Editing an antibody Fv against NrdH-redoxin

The starting design was an antibody Fv modelled against NrdH-redoxin from Actinomycetes, lying across a target strand, the loop after it and neighbouring helices.

Target sequence: MTLIRKPGCHLCDDAGAVVERVCAEVGAAWEERDITQDEELHRTYWEQIPVVLVDGVQHTFWRVDPDRLRRALTG

Starting design: VH: EVKLHQSGAELVNPGASVKISCKAPGYLFTTTPTEWVKQRPGHGLEWIGEIYPRDGDTNYNEKFKDKATFTADTSSNTAYMQLSSLTSDDSAVYYCAKPYKTYWGQGTTVTVSS VL: DIELTQSPSSMYASLGERVTITCKASQDVYKLFNWFQQKPGKSPKTLIYHADRLADGVPSRFSGSGSGQDYSLIISSLEFEDMGIYYCLQLYSLPETFGGGTKLELK

Co-folded model of the target and the binder:
């Protein structure tokens, strides 16, 4: 699971907290990607951050629903 | 220019059901949820809920959870809202929308005969 | 639910006048906040998204500002085609909610 974000982003901090909690609950690995350090990520995602990818597929943007994320990771 | 296209106006009897469609461009359809909004004079705008077409997951406004049902067909880039057990309170203009720039459909007028 | 209090509910303005419409959220919505226009018998048209970003094809006389709970839509110089009803919308928390609208009429 991948969280696409930038520094100084409150929505990204909120999404990160949900992602961290849910991934710990279900035993899923996850990573962060910083759009300020990757031109292609910036071009693709800058208006939608935070973005959550599950197995490389966009799961959500801006808001992360913990129950929906849990279903996507376990289902 | 992004365009969402909704099905045409409906005149229906009380107690019946109606199904409204909303077609979006493919690149937009699967990457964002499709949202549904009700507009009545004197009641403003009300968010009915949303569907994520890729996985079929839904969020309903509690006020509409027993009224509205969402489905989506990714092969036709079309989302659907079914309204059941229609009453005069369901007479409204219904819009589909796509976040985050909020692209709007042209609206579908539903008229429930009394 | 996050309540949006939109002001004024209606107003009259002259061509060329600067118009400001405000919307206050009952809690912080972190700029996940849009403005749209609706003309009689027409569908809504988004003017501003993410509090201050101009939507494609919208004239530059429209702008948005705000953060936290307080947001504004500004028309720098009113034109005849700007008559209609303006709404705010928050997209931070479900259910999404709308302001009550501002009817803008020519004086």
């Amino acid at each position: 699971m991948t969280l696409i974000r930038k520094p100084g982003c409150h929505l990204c901090d909120d999404a990160g907290a949900v992602v961290e909690r849910v991934c710990a609950e279900v035993g899923a690995a996850w990573e962060e990607r910083d759009i300020t350090q990757d031109e292609e990520l910036h071009r693709t995602y800058w208006e939608q951050i935070p973005v959550v990818l599950v197995d490389g597929v966009q799961h959500t943007f801006w808001r992360v629903d913990p129950d929906r994320l849990r279903r996507a990771l376990t289902g | 220019e992004v365009k969402l296209h909704q099905s045409g106006a409906e005149l229906v009897n009380p107690g019946a059901s109606v199904k409204i469609s909303c077609k979006a461009p493919g690149y937009l359809f699967t990457t964002t949820p499709t949202e549904w909004v009700k507009q009545r004079p004197g009641h403003g705008l009300e968010w009915i809920g949303e569907i994520y077409p890729r996985d079929g997951d839904t969020n309903y406004n509690e006020k509409f959870k027993d009224k509205a049902t969402f489905t989506a067909d990714t092969s036709s880039n079309t989302a659907y809202m079914q309204l059941s057990s229609l009453t005069s309170d369901d007479s409204a203009v219904y819009y589909c929308a796509k976040p985050y720039k909020t692209y709007w459909g042209q609206g579908t007028t539903v008229t429930v005969s009394s | 639910d996050i309540e949006l209090t939109q002001s004024p509910s209606s107003m009259y303005a002259s061509l060329g006048e600067r118009v400001t419409i405000t919307c206050k959220a009952s809690q912080d919505v972190y700029k996940l906040f849009n403005w749209f226009q609706q003309k009689p018998g027409k569908s809504p048209k988004t003017l501003i998204y993410h509090a201050d970003r101009l939507a494609d094809g919208v004239p530059s006389r429209f702008s948005g500002s705000g953060s936290g709970q307080d947001y504004s839509l500004i028309i720098s110089s009113l034109e005849f085609e700007d008559m209609g009803i303006y709404y705010c919308l928050q997209l931070y928390s479900l259910p999404e909610t709308f302001g009550g609208g501002t009817k803008l009429e020519l004086k």

All structures and binding outcomes here were computed, and none was measured. Residues are numbered sequentially along each chain, not by an antibody convention.

At the centre, heavy-chain Tyr100 lay against target Phe61 and Trp62, while light-chain Leu32 and His50 also touched Trp62. Heavy-chain Glu50 and light-chain Glu96 formed salt bridges to target Arg63, and heavy-chain Asp55 and Asp57 engaged target Arg68 and Arg71. On the other side, heavy-chain Lys101 and light-chain Tyr49 met target Glu47.

Design 1. Predicted affinity for the heavy-chain Pro33Gln + Pro99Gly variant went up. Position 33, in CDR-H1, went from grazing target Phe61 to grazing Arg63, and position 99, in CDR-H3, gave up its packing on Phe61. Heavy-chain Tyr100 left target Glu47 and Gln48 and gained a hydrogen bond to the Phe61 backbone. Heavy-chain Asn59 bonded to target Asp65, and heavy-chain Arg54 replaced Thr31 as the partner of target Gln58. Removing the rigid prolines may have let the loops settle differently, though neither edit was tested alone. Both were carried forward in the running best.

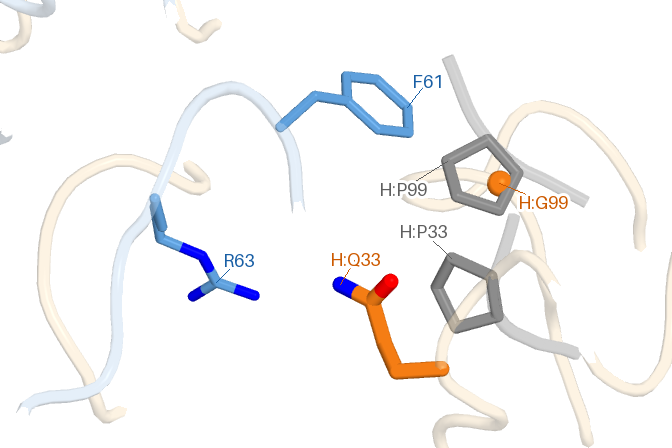
Heavy-chain Pro33Gln + Pro99Gly near target Phe61 and Arg63, with old side chains in gray, new ones in orange and target residues in blue. Throughout, dashed lines are the polar contacts of just the one model drawn; only those that persist from model to model count as bonds in the text.

Design 2. For the light-chain Tyr92Glu + Glu96Gln variant, binding was expected to be far weaker than the running best's. In CDR-L3, Tyr92 had rested on target Leu11 and hydrogen-bonded to Asp14, while Glu96 had paired with Arg63. The variant could not be placed reliably, so its contacts were unknown. A carboxylate near Asp14 and the loss of a charge beside Arg63 were both plausible causes. The pair was dropped.

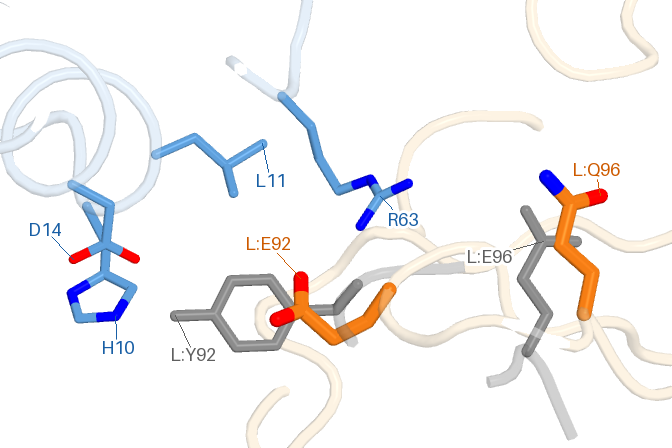
Light-chain Tyr92Glu + Glu96Gln with target His10, Leu11, Asp14 and Arg63.

Design 3. Light-chain Lys31Glu improved predicted binding. Neither lysine nor glutamate at this CDR-L1 position made lasting contact with the target, so the contacts did not explain the gain from reversing the charge. The edit joined the running best.

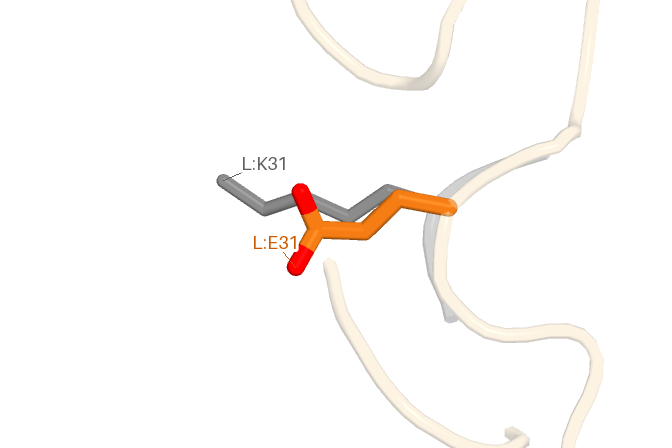
Light-chain Lys31Glu, with no target residue close enough to be drawn.

Design 4. With heavy-chain Tyr52Trp, the modelled binder appeared to hold the target less tightly. Tyrosine at this CDR-H2 position had packed against target Arg68; tryptophan did the same and also reached Thr60. Aromatic rings generally pair well with arginine, but the larger ring may have fitted this space less comfortably despite its added contact. Tyr52 was retained.

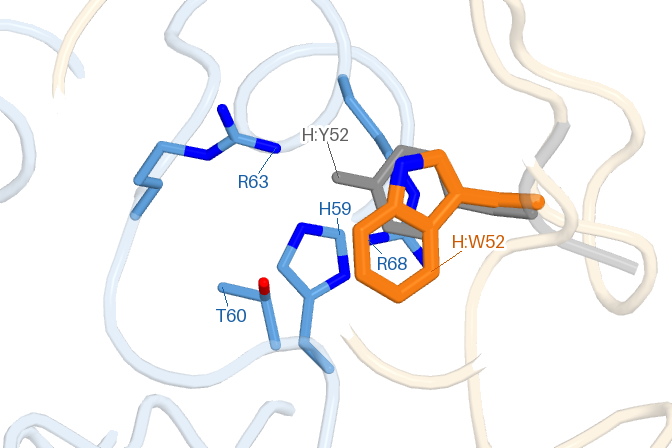
Heavy-chain Tyr52Trp with target His59, Thr60, Arg63 and Arg68.

Design 5. With heavy-chain Tyr52Trp + light-chain Ser93Gln in place, predicted binding was weaker than for the running best. The tryptophan again lay against target Arg68, while position 93 in CDR-L3 stayed clear of the target as either residue. Since Tyr52Trp had been unfavourable alone, it was the likelier cause. Neither edit was adopted from this design.

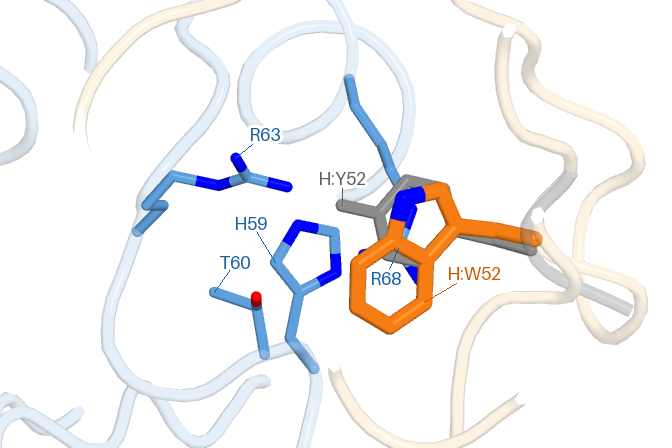
Heavy-chain Tyr52Trp beside target His59, Thr60, Arg63 and Arg68.

Design 6. Predicted affinity for the heavy-chain Gln33Glu + Tyr100Leu variant fell sharply. Gln33 had only brushed target Arg63, whereas Tyr100 had packed against Phe61, Trp62 and Arg63 and hydrogen-bonded to the backbone of Phe61 and Arg63. No dependable binding position emerged for the variant. Leucine has neither a ring nor a hydroxyl, which suggested the loss of a central anchor, but the added charge at 33 could also have contributed. Both edits were discarded.

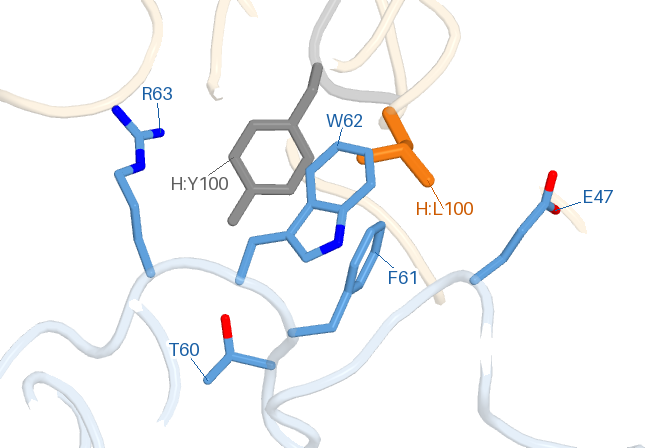
Heavy-chain Tyr100Leu, laid onto the earlier design's pose, with target Glu47, Thr60, Phe61, Trp62 and Arg63.

Design 7. For the heavy-chain Gly99Met + light-chain Leu91Ala variant, binding was expected to be weaker than the running best's. Methionine touched target Phe61 where glycine had made no stable contact. In CDR-L3, alanine kept leucine's hydrogen bond to target Arg63, as that bond came from the binder's backbone. The contacts therefore offered no clear cause, and the edits could not be separated. The running best was unchanged.

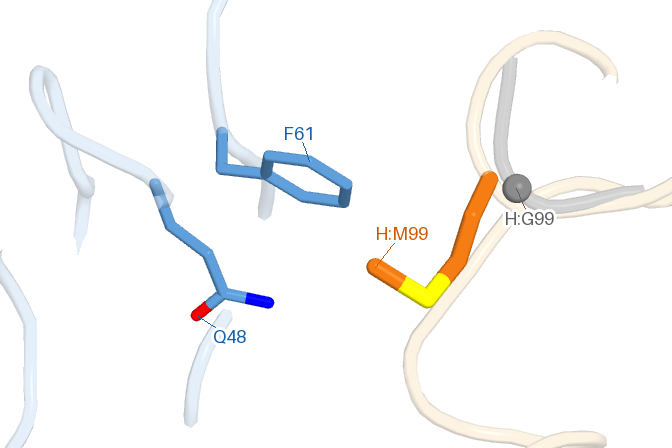
Heavy-chain Gly99Met with target Gln48 and Phe61.

Design 8. Light-chain Arg53Ser greatly weakened predicted binding. In the running best, this CDR-L2 arginine lay along target Glu47 and hydrogen-bonded to its backbone; serine made no persistent contact. The long, positively charged side chain probably suited this acidic spot, which serine was too short to reach. Arg53 was kept.

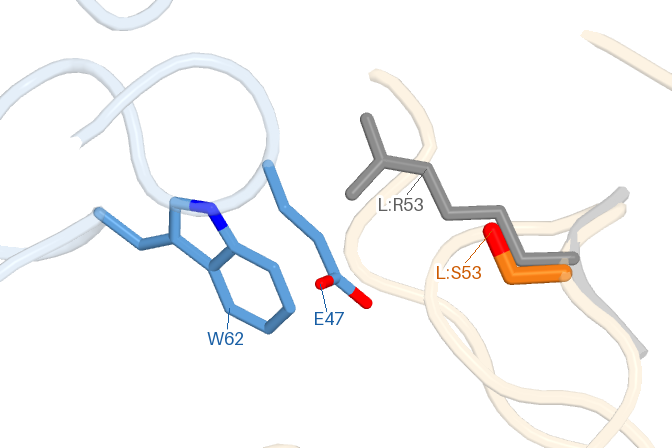
Light-chain Arg53Ser with target Glu47 and Trp62.

Design 9. With light-chain Leu32Val, the modelled binder appeared to hold the target much less tightly. Valine in CDR-L1 still touched target Leu11 and Trp62, as leucine had. However, heavy-chain Asn59 lost its hydrogen bond to target Asp65, and light-chain Arg53 no longer packed on Glu47. The shorter side chain may have filled the hydrophobic patch less well and shifted the whole binder. The edit was rejected.

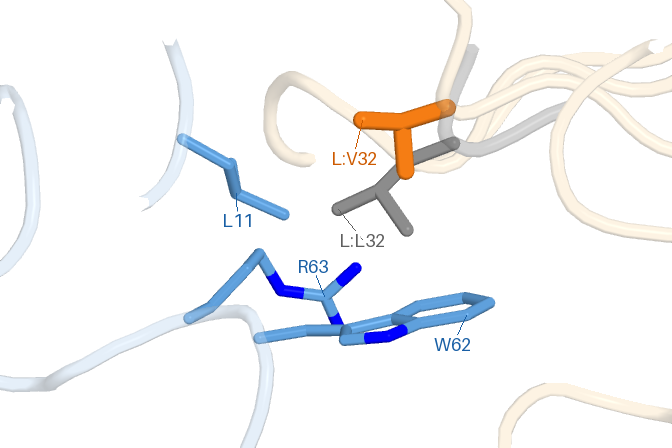
Light-chain Leu32Val with target Leu11, Trp62 and Arg63.

Design 10. With light-chain Leu32Pro + Tyr92His in place, predicted binding was far weaker than for the running best. Proline remained against target Leu11 and Trp62, but histidine only skimmed Leu11 and Arg63 and lacked tyrosine's hydrogen bond to Asp14. The bond from heavy-chain Asn59 to target Asp65 also disappeared. New contacts, from heavy-chain Thr31 to target Gln58 and light-chain Arg53 to target Trp46, did not compensate. Both edits shortened side chains around Leu11, and either might have loosened the fit. Neither was kept.

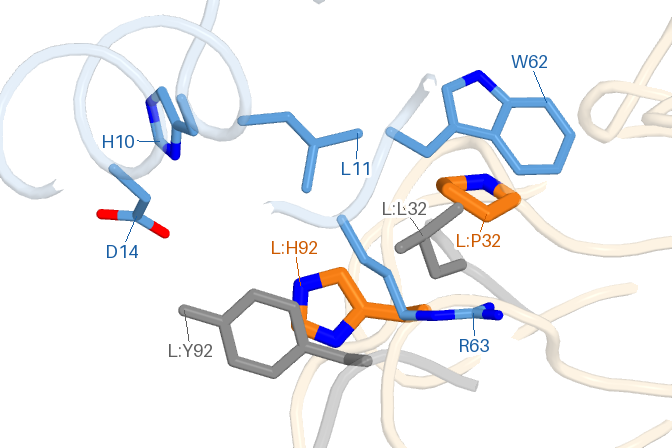
Light-chain Leu32Pro + Tyr92His with target His10, Leu11, Asp14, Trp62 and Arg63.

Design 11. Predicted affinity for the heavy-chain Tyr100Met + light-chain Arg53Lys variant dropped steeply. Methionine preserved the packing on target Phe61, Trp62 and Arg63 but not the hydrogen bonds to their backbone. Lysine, although still positive, lost arginine's hold on target Glu47, and light-chain Leu94 came away from target Arg63. Keeping hydrophobic bulk at one site and charge at the other was apparently insufficient, though each edit's share was unknown. The running best stood.

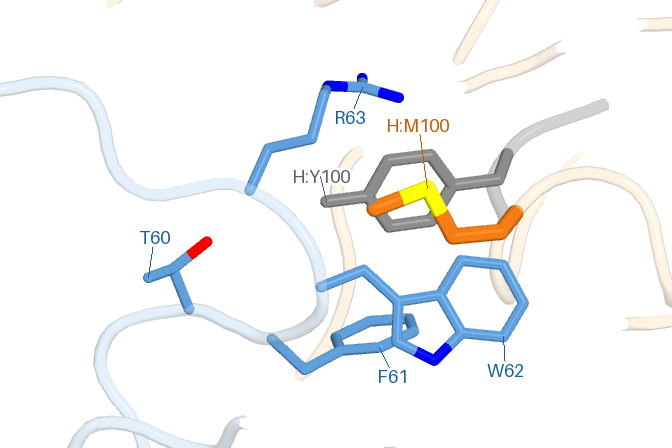
Heavy-chain Tyr100Met with target Thr60, Phe61, Trp62 and Arg63.

Design 12. For the heavy-chain Thr32Ala + light-chain Arg53Gly variant, binding was expected to be much weaker than the running best's. Alanine gave up threonine's marginal contact with target Phe61, and glycine gave up arginine's contacts with Glu47. Heavy-chain Asn59 and light-chain Leu94 also lost target Asp65 and Arg63, respectively. In light of design 8, removing Arg53 could have been enough to cause the decline. The pair was set aside.

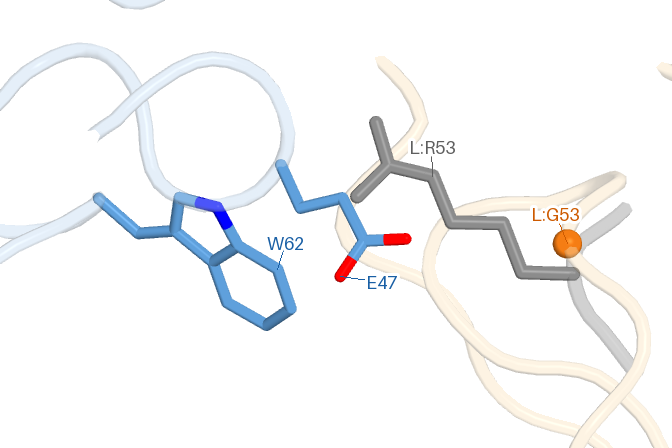
Light-chain Arg53Gly with target Glu47 and Trp62.

Design 13. Heavy-chain Tyr52Val severely weakened predicted binding. Valine still touched target Arg68, but lacked tyrosine's flat aromatic face. Together with the decline for tryptophan, this suggested that the site favoured a ring of about tyrosine's size. Tyr52 again remained.

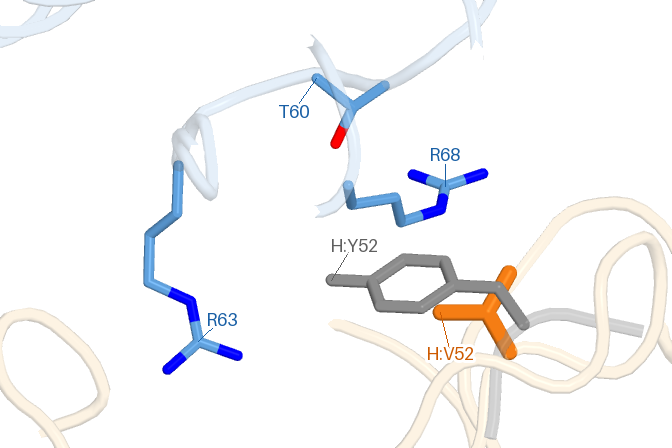
Heavy-chain Tyr52Val with target Thr60, Arg63 and Arg68.

Design 14. With heavy-chain Arg54Ala, the modelled binder appeared to hold the target about as tightly. In the running best, this CDR-H2 arginine only grazed target Val57 and Gln58, and alanine made no regular contact. The side chain seemed to contribute little at this edge of the interface. The edit was not carried forward.

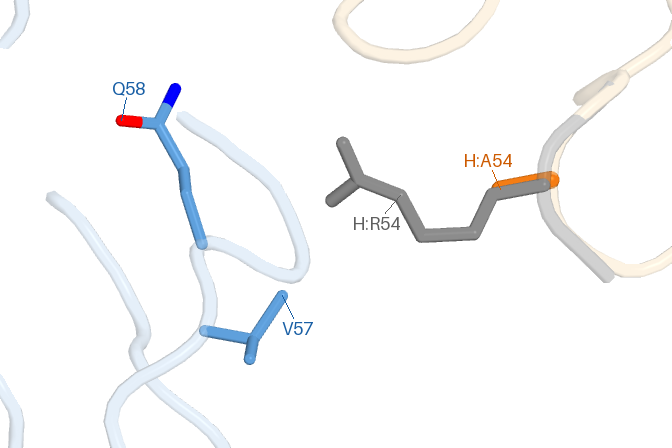
Heavy-chain Arg54Ala with target Val57 and Gln58.

Design 15. With heavy-chain Lys101Leu + light-chain Ser93Gln in place, predicted binding was stronger than for the running best. Lys101 in CDR-H3 no longer had its original salt bridge to target Glu47, and neither position contacted the target consistently before or after editing. The contacts left the gain unexplained, and neither edit had been tested alone. Both were carried forward.

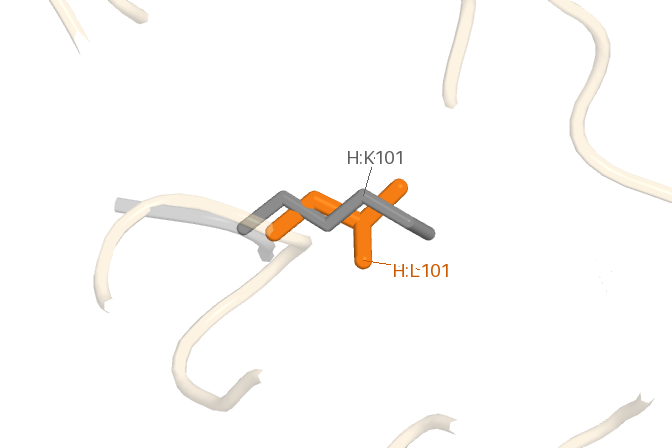
Heavy-chain Lys101Leu, with no target residue near enough to be drawn.

Design 15 was the best overall, with a confidently modelled interface and predicted binding far stronger than at the start. It carried heavy-chain Pro33Gln + Pro99Gly + Lys101Leu and light-chain Lys31Glu + Ser93Gln.

Final design: VH: EVKLHQSGAELVNPGASVKISCKAPGYLFTTTQTEWVKQRPGHGLEWIGEIYPRDGDTNYNEKFKDKATFTADTSSNTAYMQLSSLTSDDSAVYYCAKGYLTYWGQGTTVTVSS VL: DIELTQSPSSMYASLGERVTITCKASQDVYELFNWFQQKPGKSPKTLIYHADRLADGVPSRFSGSGSGQDYSLIISSLEFEDMGIYYCLQLYQLPETFGGGTKLELK

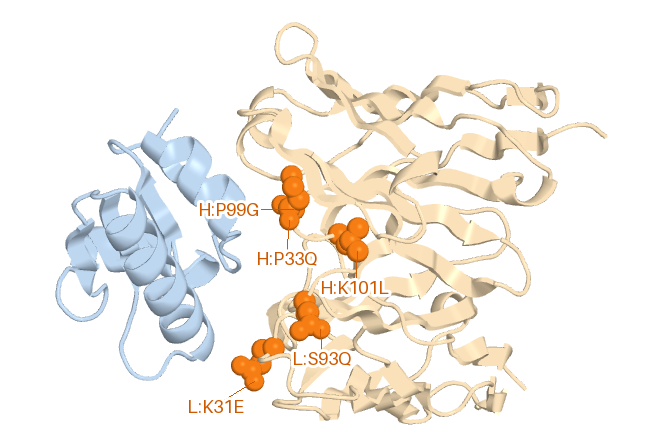
The final complex, with the target in pale blue, the binder in pale orange and side chains that differ from the start as orange spheres.

Against this target, the predictions favoured preserving the main contacts and editing around them. Single edits gave the clearest support for light-chain Leu32 against target Leu11 and Trp62, light-chain Arg53 reaching target Glu47, and heavy-chain Tyr52 against target Arg68. Paired edits pointed less directly to tyrosines that both pack and hydrogen-bond: heavy-chain Tyr100 at target Phe61 to Arg63, and light-chain Tyr92 at target Leu11 and Asp14. The final model also met target Arg63 with heavy-chain Glu50 and light-chain Glu96, and target Arg68 and Arg71 with heavy-chain Asp55 and Asp57, although none of these acidic residues was tested alone. The predictions argued against shortening the anchoring side chains, enlarging heavy-chain Tyr52, or assuming that an added contact means a better fit.